Researcher: The target is the MRH domain of human endoplasmic reticulum lectin 1.

Target sequence: SYCFRGGVGWWKYEFCYGKHVHQYHEDKDSGKTSVVVGTWNQEEHIEWAKKNTARAYHLQDDGTQTVRMVSHFYGNGDICDITDKPRQVTVKLKCKESDSPHAVTVYMLEPHSCQYILGVESPVICKI

Starting nanobody sequence: AVQLQASGGGFVQPGGSLRLSCAASGFTFSDYDMGWFRQAPGKEREFVSYIHAGGGSTYYEDSVKGRFTISRDNSKNTVYLQMNSLRAEDTATYYCAASQMSSMRTSMWIYWGQGTQVTVSS

Here is the predicted structure of the unmutated complex.
Amino acid sequence: SYCFRGGVGWWKYEFCYGKHVHQYHEDKDSGKTSVVVGTWNQEEHIEWAKKNTARAYHLQDDGTQTVRMVSHFYGNGDICDITDKPRQVTVKLKCKESDSPHAVTVYMLEPHSCQYILGVESPVICKI
Amino acid sequence: AVQLQASGGGFVQPGGSLRLSCAASGFTFSDYDMGWFRQAPGKEREFVSYIHAGGGSTYYEDSVKGRFTISRDNSKNTVYLQMNSLRAEDTATYYCAASQMSSMRTSMWIYWGQGTQVTVSS
């Protein structure tokens, strides 16, 4: 399976395709603190995709080329004490050709409290 | 180096008002949730208020809801706490904090200011 790691600040994130999205911090003295942002569930994703058909798959024109992008829903994350609802993330997988087969761009946004967007751009995505 | 500088505390009579400010540097302010916590002598530091990095969403501990208002100005890298109808139990050192994790739990907050004292007394 494919896992992608990112983050340059205090919190790092890990996305494992078809498994989970986690945020974590490792401290030398107190160990690892981890938060589940979303967990893959195929039935949950399919139900989400039925209600969000236009966002689940599309081609995106960035002014230089049309790129293929797929959005997957990962729900059932750790309960958010701000919203009293499980965390959730929409993972945007963008196929992006590169001379480096290991090139990965990973970014995470939180447009609303405990509702996330995780972007992954890599040549590896083109093979999925 | 990250720095959070809280100010605006002081002495005030019950029913009075204060406005706290927290100026931030050393990180991209607009990417961080900001919050206020407080600690009275001999007590644990407790959550007061939260404002989301993306704007719009705020949250308040029940005892301050309706009396305190959190706001932020990303152009000035500053978060504010407007405290109205102050009571004796609001007496505490108030700390601003920053996090990239939406949570009321102290352990989830990354950067902390030195605090500013608020004393509410007759």

Modeller: All structures and binding effects discussed here are computed predictions, not experimental measurements.

Researcher: Numbering each chain sequentially, the first change is M108Y, in the binder's CDR3. How does it fare?

Modeller: It ranks better than the start and becomes the template, the design that further changes build on. Met108 lies against the target's Trp11 and Thr33. Tyr108 keeps both and also reaches Val35, so the broad ring probably helps by covering more of this largely nonpolar patch.

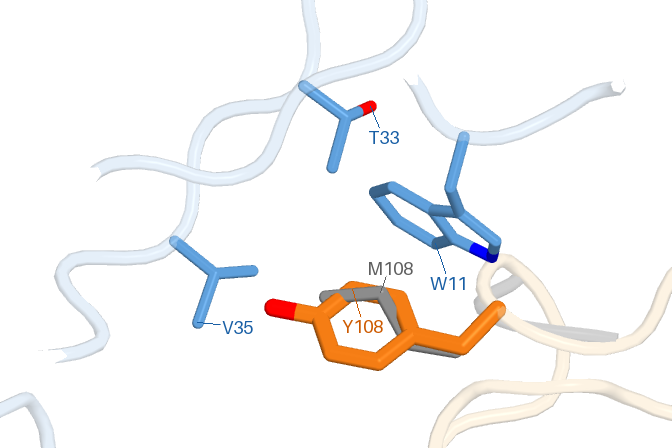
M108Y beside target Trp11, Thr33 and Val35, with the old side chain in gray, the new one in orange and target residues in blue. In every panel, a dashed line is a polar contact in that particular model; some don't hold up in repeat predictions, and the text doesn't count them.

Researcher: What about Y59R, in CDR2?

Modeller: Predicted affinity falls sharply, so Tyr59 stays. Its ring rests on the target's Ile82, whereas the arginine design has no reliably predicted binding position. A flexible, charged side chain is plausibly a poor substitute against that hydrophobic residue.

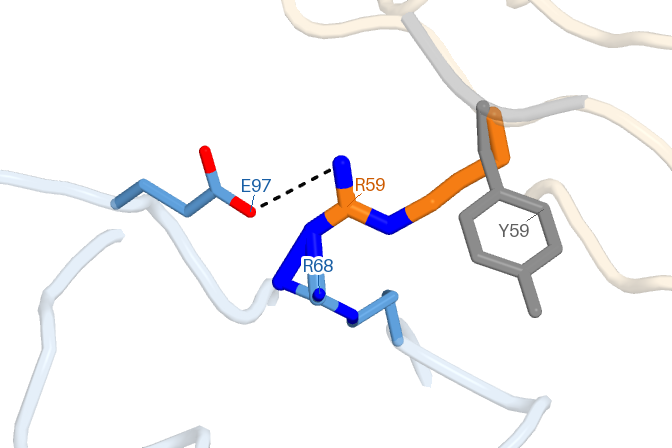
Y59R with target Arg68 and Glu97, the old binder overlaid on the new pose.

Researcher: How does H52L+M104R do, changing CDR2 and CDR3 together?

Modeller: It ranks far worse, and neither change is kept. In the template, His52 hydrogen-bonds to the backbone of target Glu110 and sits against Pro111, His112 and Ser113. The binder's Met104 touches target Asp81 and bonds to it through its own backbone. With both replaced, the modelled complex is too uncertain to read contacts from, and this design cannot assign the loss to either change.

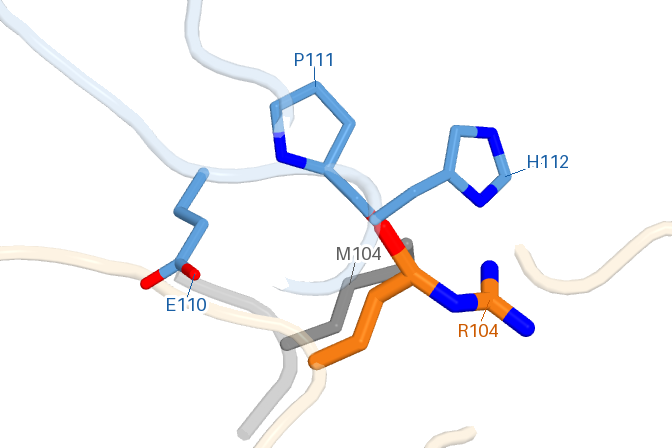
M104R with target Glu110, Pro111 and His112, the old binder superimposed on the new pose.

Researcher: And M104K+I110E, both in CDR3?

Modeller: That pair brings a large predicted gain and becomes the template. Lys104 keeps methionine's contacts with target Asp81 and adds a hydrogen bond to that residue's backbone. At binder position 110, isoleucine touches the target's Trp10 and Trp11, while glutamate touches only Trp10. A positive side chain near an aspartate makes chemical sense, but the changes arrive together, so neither can take the credit alone.

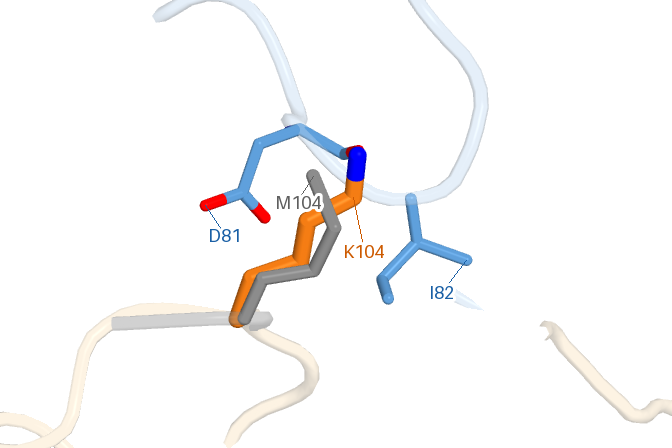
M104K beside target Asp81 and Ile82.

Researcher: What does H52L do alone on this template?

Modeller: Predicted affinity is about level, and His52 stays. Leucine cannot make histidine's hydrogen bonds to the backbone of target Glu110 and Pro111, and it touches only His112. Elsewhere, some contacts disappear, including the bond from binder Ser102 to target Arg87, while binder Ser99 and Gln100 gain bonds to target Trp11 and Gly9, respectively. These shifts may offset one another.

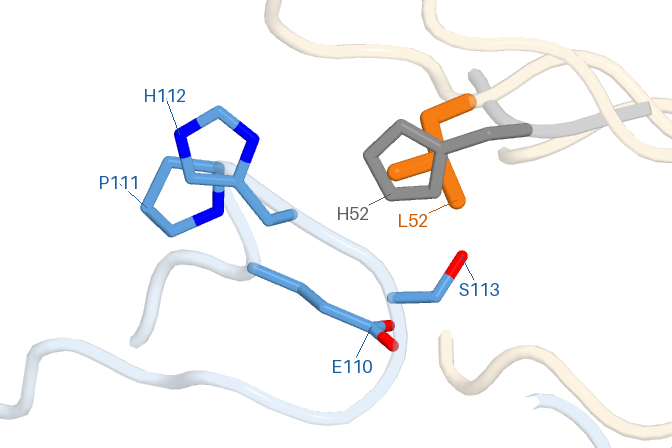
H52L among target Glu110, Pro111, His112 and Ser113.

Researcher: And arginine alone at the other position, K104R?

Modeller: It ranks about the same, so the template keeps lysine. Arginine is also long and positive, and it makes the same contacts with target Asp81. Binder Tyr59 gains a bond to target Ser113, while binder Ser102 loses its bonds to target Arg87 and Glu110. Leu52 and Arg104 are thus each tolerated here, and the contacts don't explain why they fare so poorly together on the earlier template.

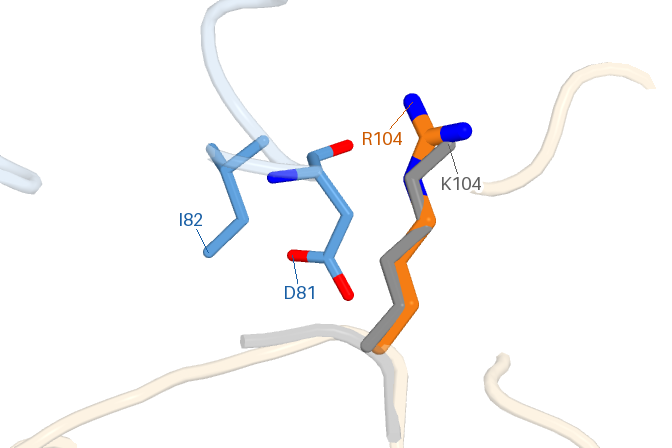
K104R next to target Asp81 and Ile82.

Researcher: What happens with S107R, in CDR3?

Modeller: There is a large predicted loss, and the change is dropped. Ser107 hydrogen-bonds through its backbone to target His25, on a strand. With arginine, no dependable arrangement of the complex emerges. That bond needs no particular side chain, so the trouble may be bulk or an altered loop shape.

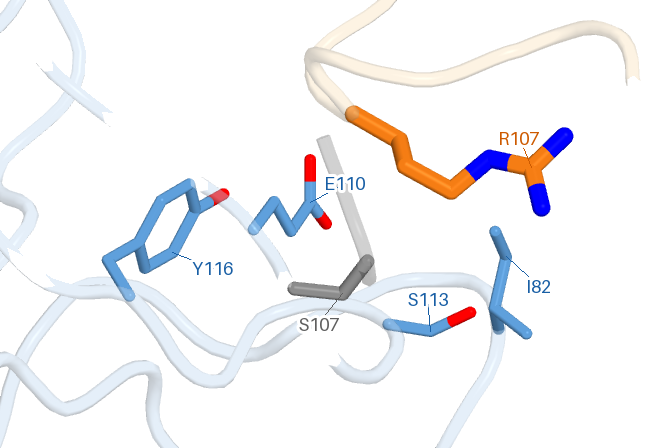
S107R with target Ile82, Glu110, Ser113 and Tyr116, the old binder laid over the new pose.

Researcher: How about S103F+E110F, in the binder's CDR3?

Modeller: The design ranks far worse, leaving the template as it is. Ser103 hydrogen-bonds to target Asp81, and the binder's Glu110 leans on target Trp10. With two phenylalanines, the binder's placement becomes uncertain. Losing the serine hydroxyl and putting a nonpolar ring beside an aspartate could be costly, though the effect of either change alone is unknown.

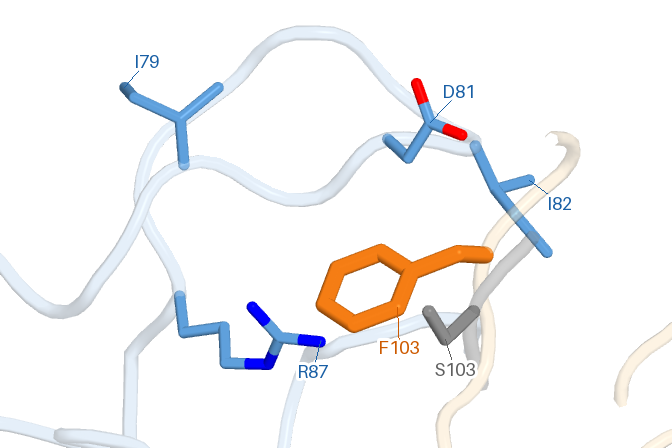
S103F near target Ile79, Asp81, Ile82 and Arg87.

Researcher: What does D33H do, in CDR1?

Modeller: Predicted affinity rises, and His33 joins the template. Asp33 puts a negative charge close to the target's Glu110, which is also negative. Histidine instead hydrogen-bonds to that glutamate and rests against it, so the likely benefit is trading repulsion for a polar partner. The binder's Phe47 and Lys104 also come into contact with target Ile82.

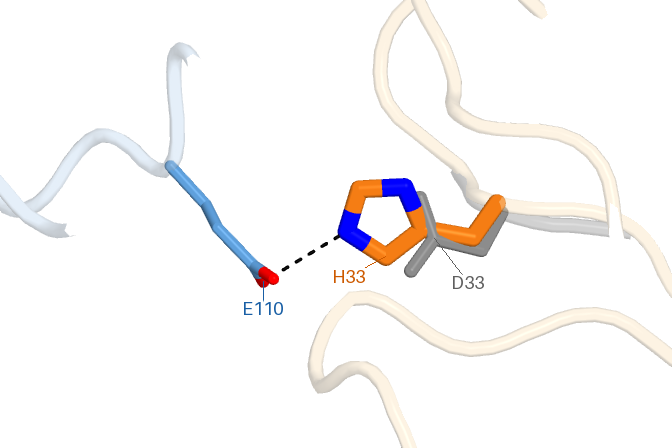
D33H opposite target Glu110.

Researcher: Back in CDR3, what comes of Y108K?

Modeller: The ranking hardly moves, and Tyr108 is retained. Lysine gives up tyrosine's contacts with target Thr33 and Val35, but it still lies along Trp11 and gains a hydrogen bond to it through the binder's backbone. Binder Gln100 also gains a bond to target Gln23. The new bonds may make up for the lost packing, and an aromatic ring appears not to be essential here.

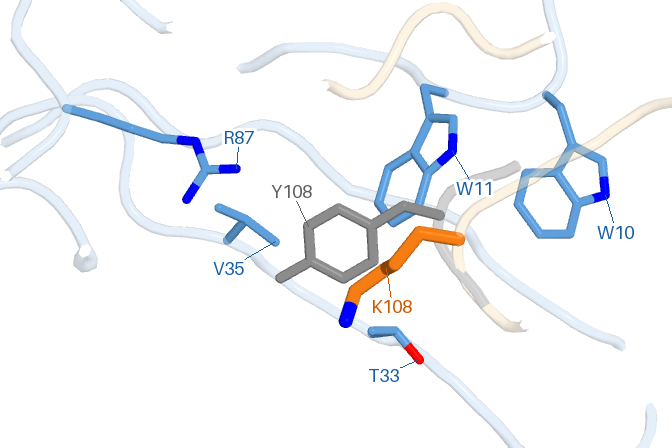
Y108K with target Trp10, Trp11, Thr33, Val35 and Arg87.

Researcher: How does H33N compare?

Modeller: Predicted affinity is essentially unchanged, so histidine stays. Asparagine keeps the hydrogen bond to target Glu110 without the ring's packing. That suggests the position mainly needs a hydrogen-bonding group with no negative charge.

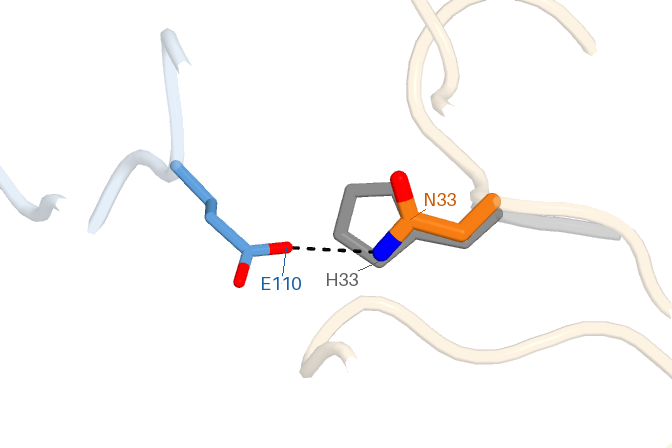
H33N facing target Glu110.

Researcher: What about S107Y?

Modeller: Predicted affinity drops steeply, and Ser107 remains. The template has its backbone bond to target His25, but the tyrosine design cannot be placed on the target with any certainty. A charged and an aromatic replacement now give the same result, which points to size as the shared problem.

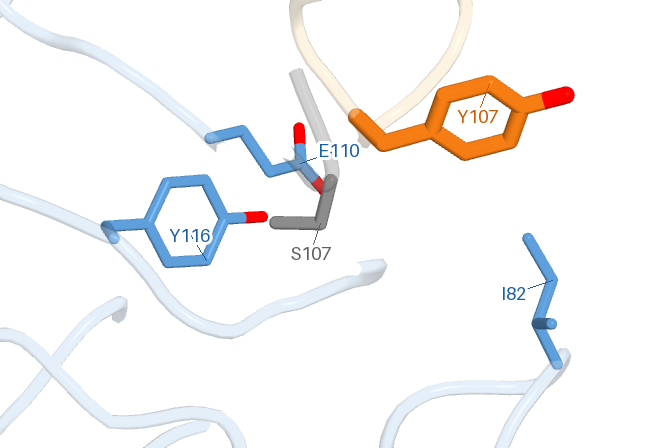
S107Y with target Ile82, Glu110 and Tyr116, the old binder overlaid on the new pose.

Researcher: How does K104R fare now that the template carries His33?

Modeller: It ranks slightly better and becomes the template. Arg104 preserves lysine's hydrogen bonds and packing with target Asp81, while both this position and binder Phe47 lose touch with target Ile82. The contacts don't account for the small predicted gain. Given the earlier tie, lysine and arginine look nearly interchangeable.

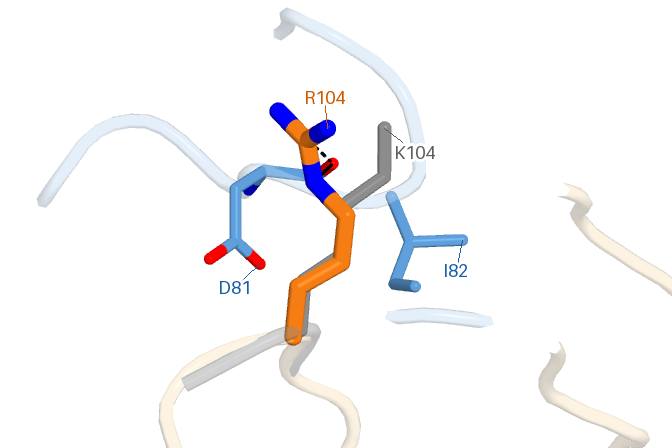
K104R alongside target Asp81 and Ile82.

Researcher: And H33N with Arg104 in place?

Modeller: There is no clear predicted gain or loss, and His33 is kept. Asparagine again holds the hydrogen bond to target Glu110 and loses the packing, while binder His52 now settles against that glutamate. The two side chains perform alike in both backgrounds.

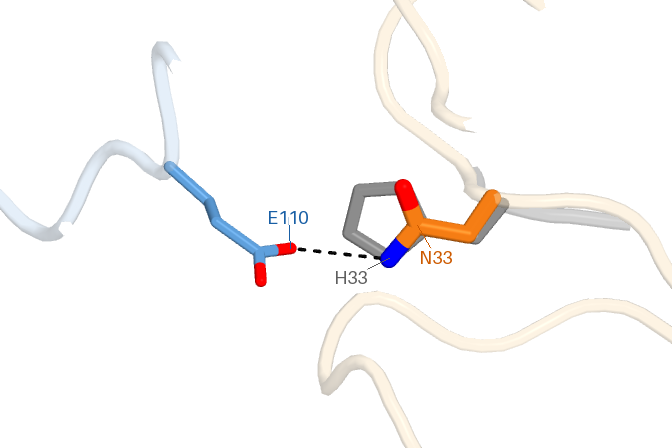
H33N beside target Glu110.

Researcher: What is the effect of S102A, in CDR3?

Modeller: Predicted affinity falls, so serine stays. Alanine keeps the bonds from the binder's backbone to target Arg87 and Glu110, but it lacks the hydroxyl that also bonds to Glu110. That missing bond is the likely cost, and a new one from binder His52 to the backbone of target Pro111 apparently does not repay it.

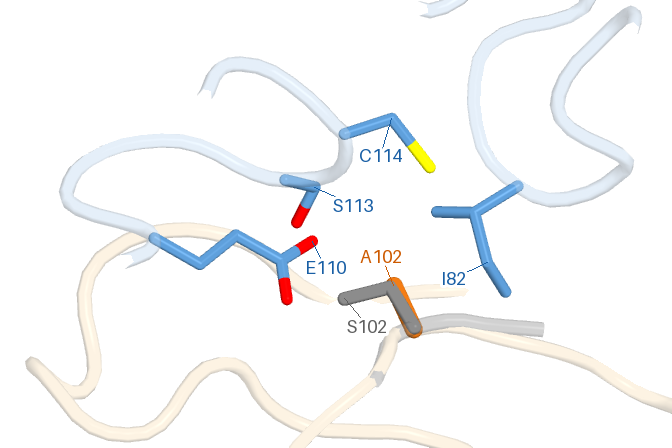
S102A with target Ile82, Glu110, Ser113 and Cys114.

Researcher: Which design ranks best overall?

Modeller: The one carrying D33H+M104R+M108Y+I110E. It ranks far better than the start, and its interface is predicted with confidence.

Its sequence is: AVQLQASGGGFVQPGGSLRLSCAASGFTFSDYHMGWFRQAPGKEREFVSYIHAGGGSTYYEDSVKGRFTISRDNSKNTVYLQMNSLRAEDTATYYCAASQMSSRRTSYWEYWGQGTQVTVSS

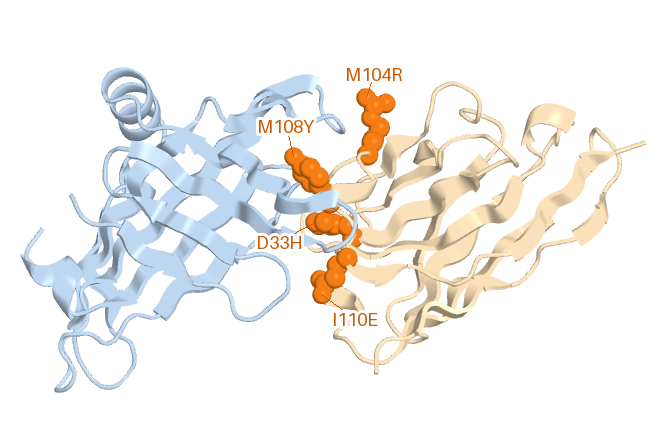
The whole final complex, with the target in pale blue, the binder in pale orange and the side chains that differ from the start as orange spheres.

Researcher: So what does this target want from a binder?

Modeller: The predictions favor hydrogen-bond partners for two acidic loop residues on the target, Glu110 and Asp81. Facing the glutamate, the binder does best with histidine or asparagine at 33 and serine at 102. Facing the aspartate, the leading designs have Ser103 and a long, positive side chain at 104, with arginine at most slightly ahead of lysine.

They also favor covering the target's nonpolar patches. Binder Tyr50 and Tyr59 lie on target Ile82, while binder Met101 and Tyr108 cover target Trp11 and Val35, although positions 50 and 101 are never varied. At 108, tyrosine ranks above methionine, and lysine does about as well as tyrosine. The binder's Glu110 rests on target Trp10, but its own contribution is unresolved. Binder His52 contacts the target loop from Glu110 to Ser113, where leucine is tolerated as a single change.

The predictions argue against a negative charge at binder position 33, losing the hydroxyl at 102, arginine at 59 and bulky side chains at 107. They also disfavor the pairs S103F+E110F and H52L+M104R, the latter a warning that residues tolerated singly on one template may not be tolerated together on another.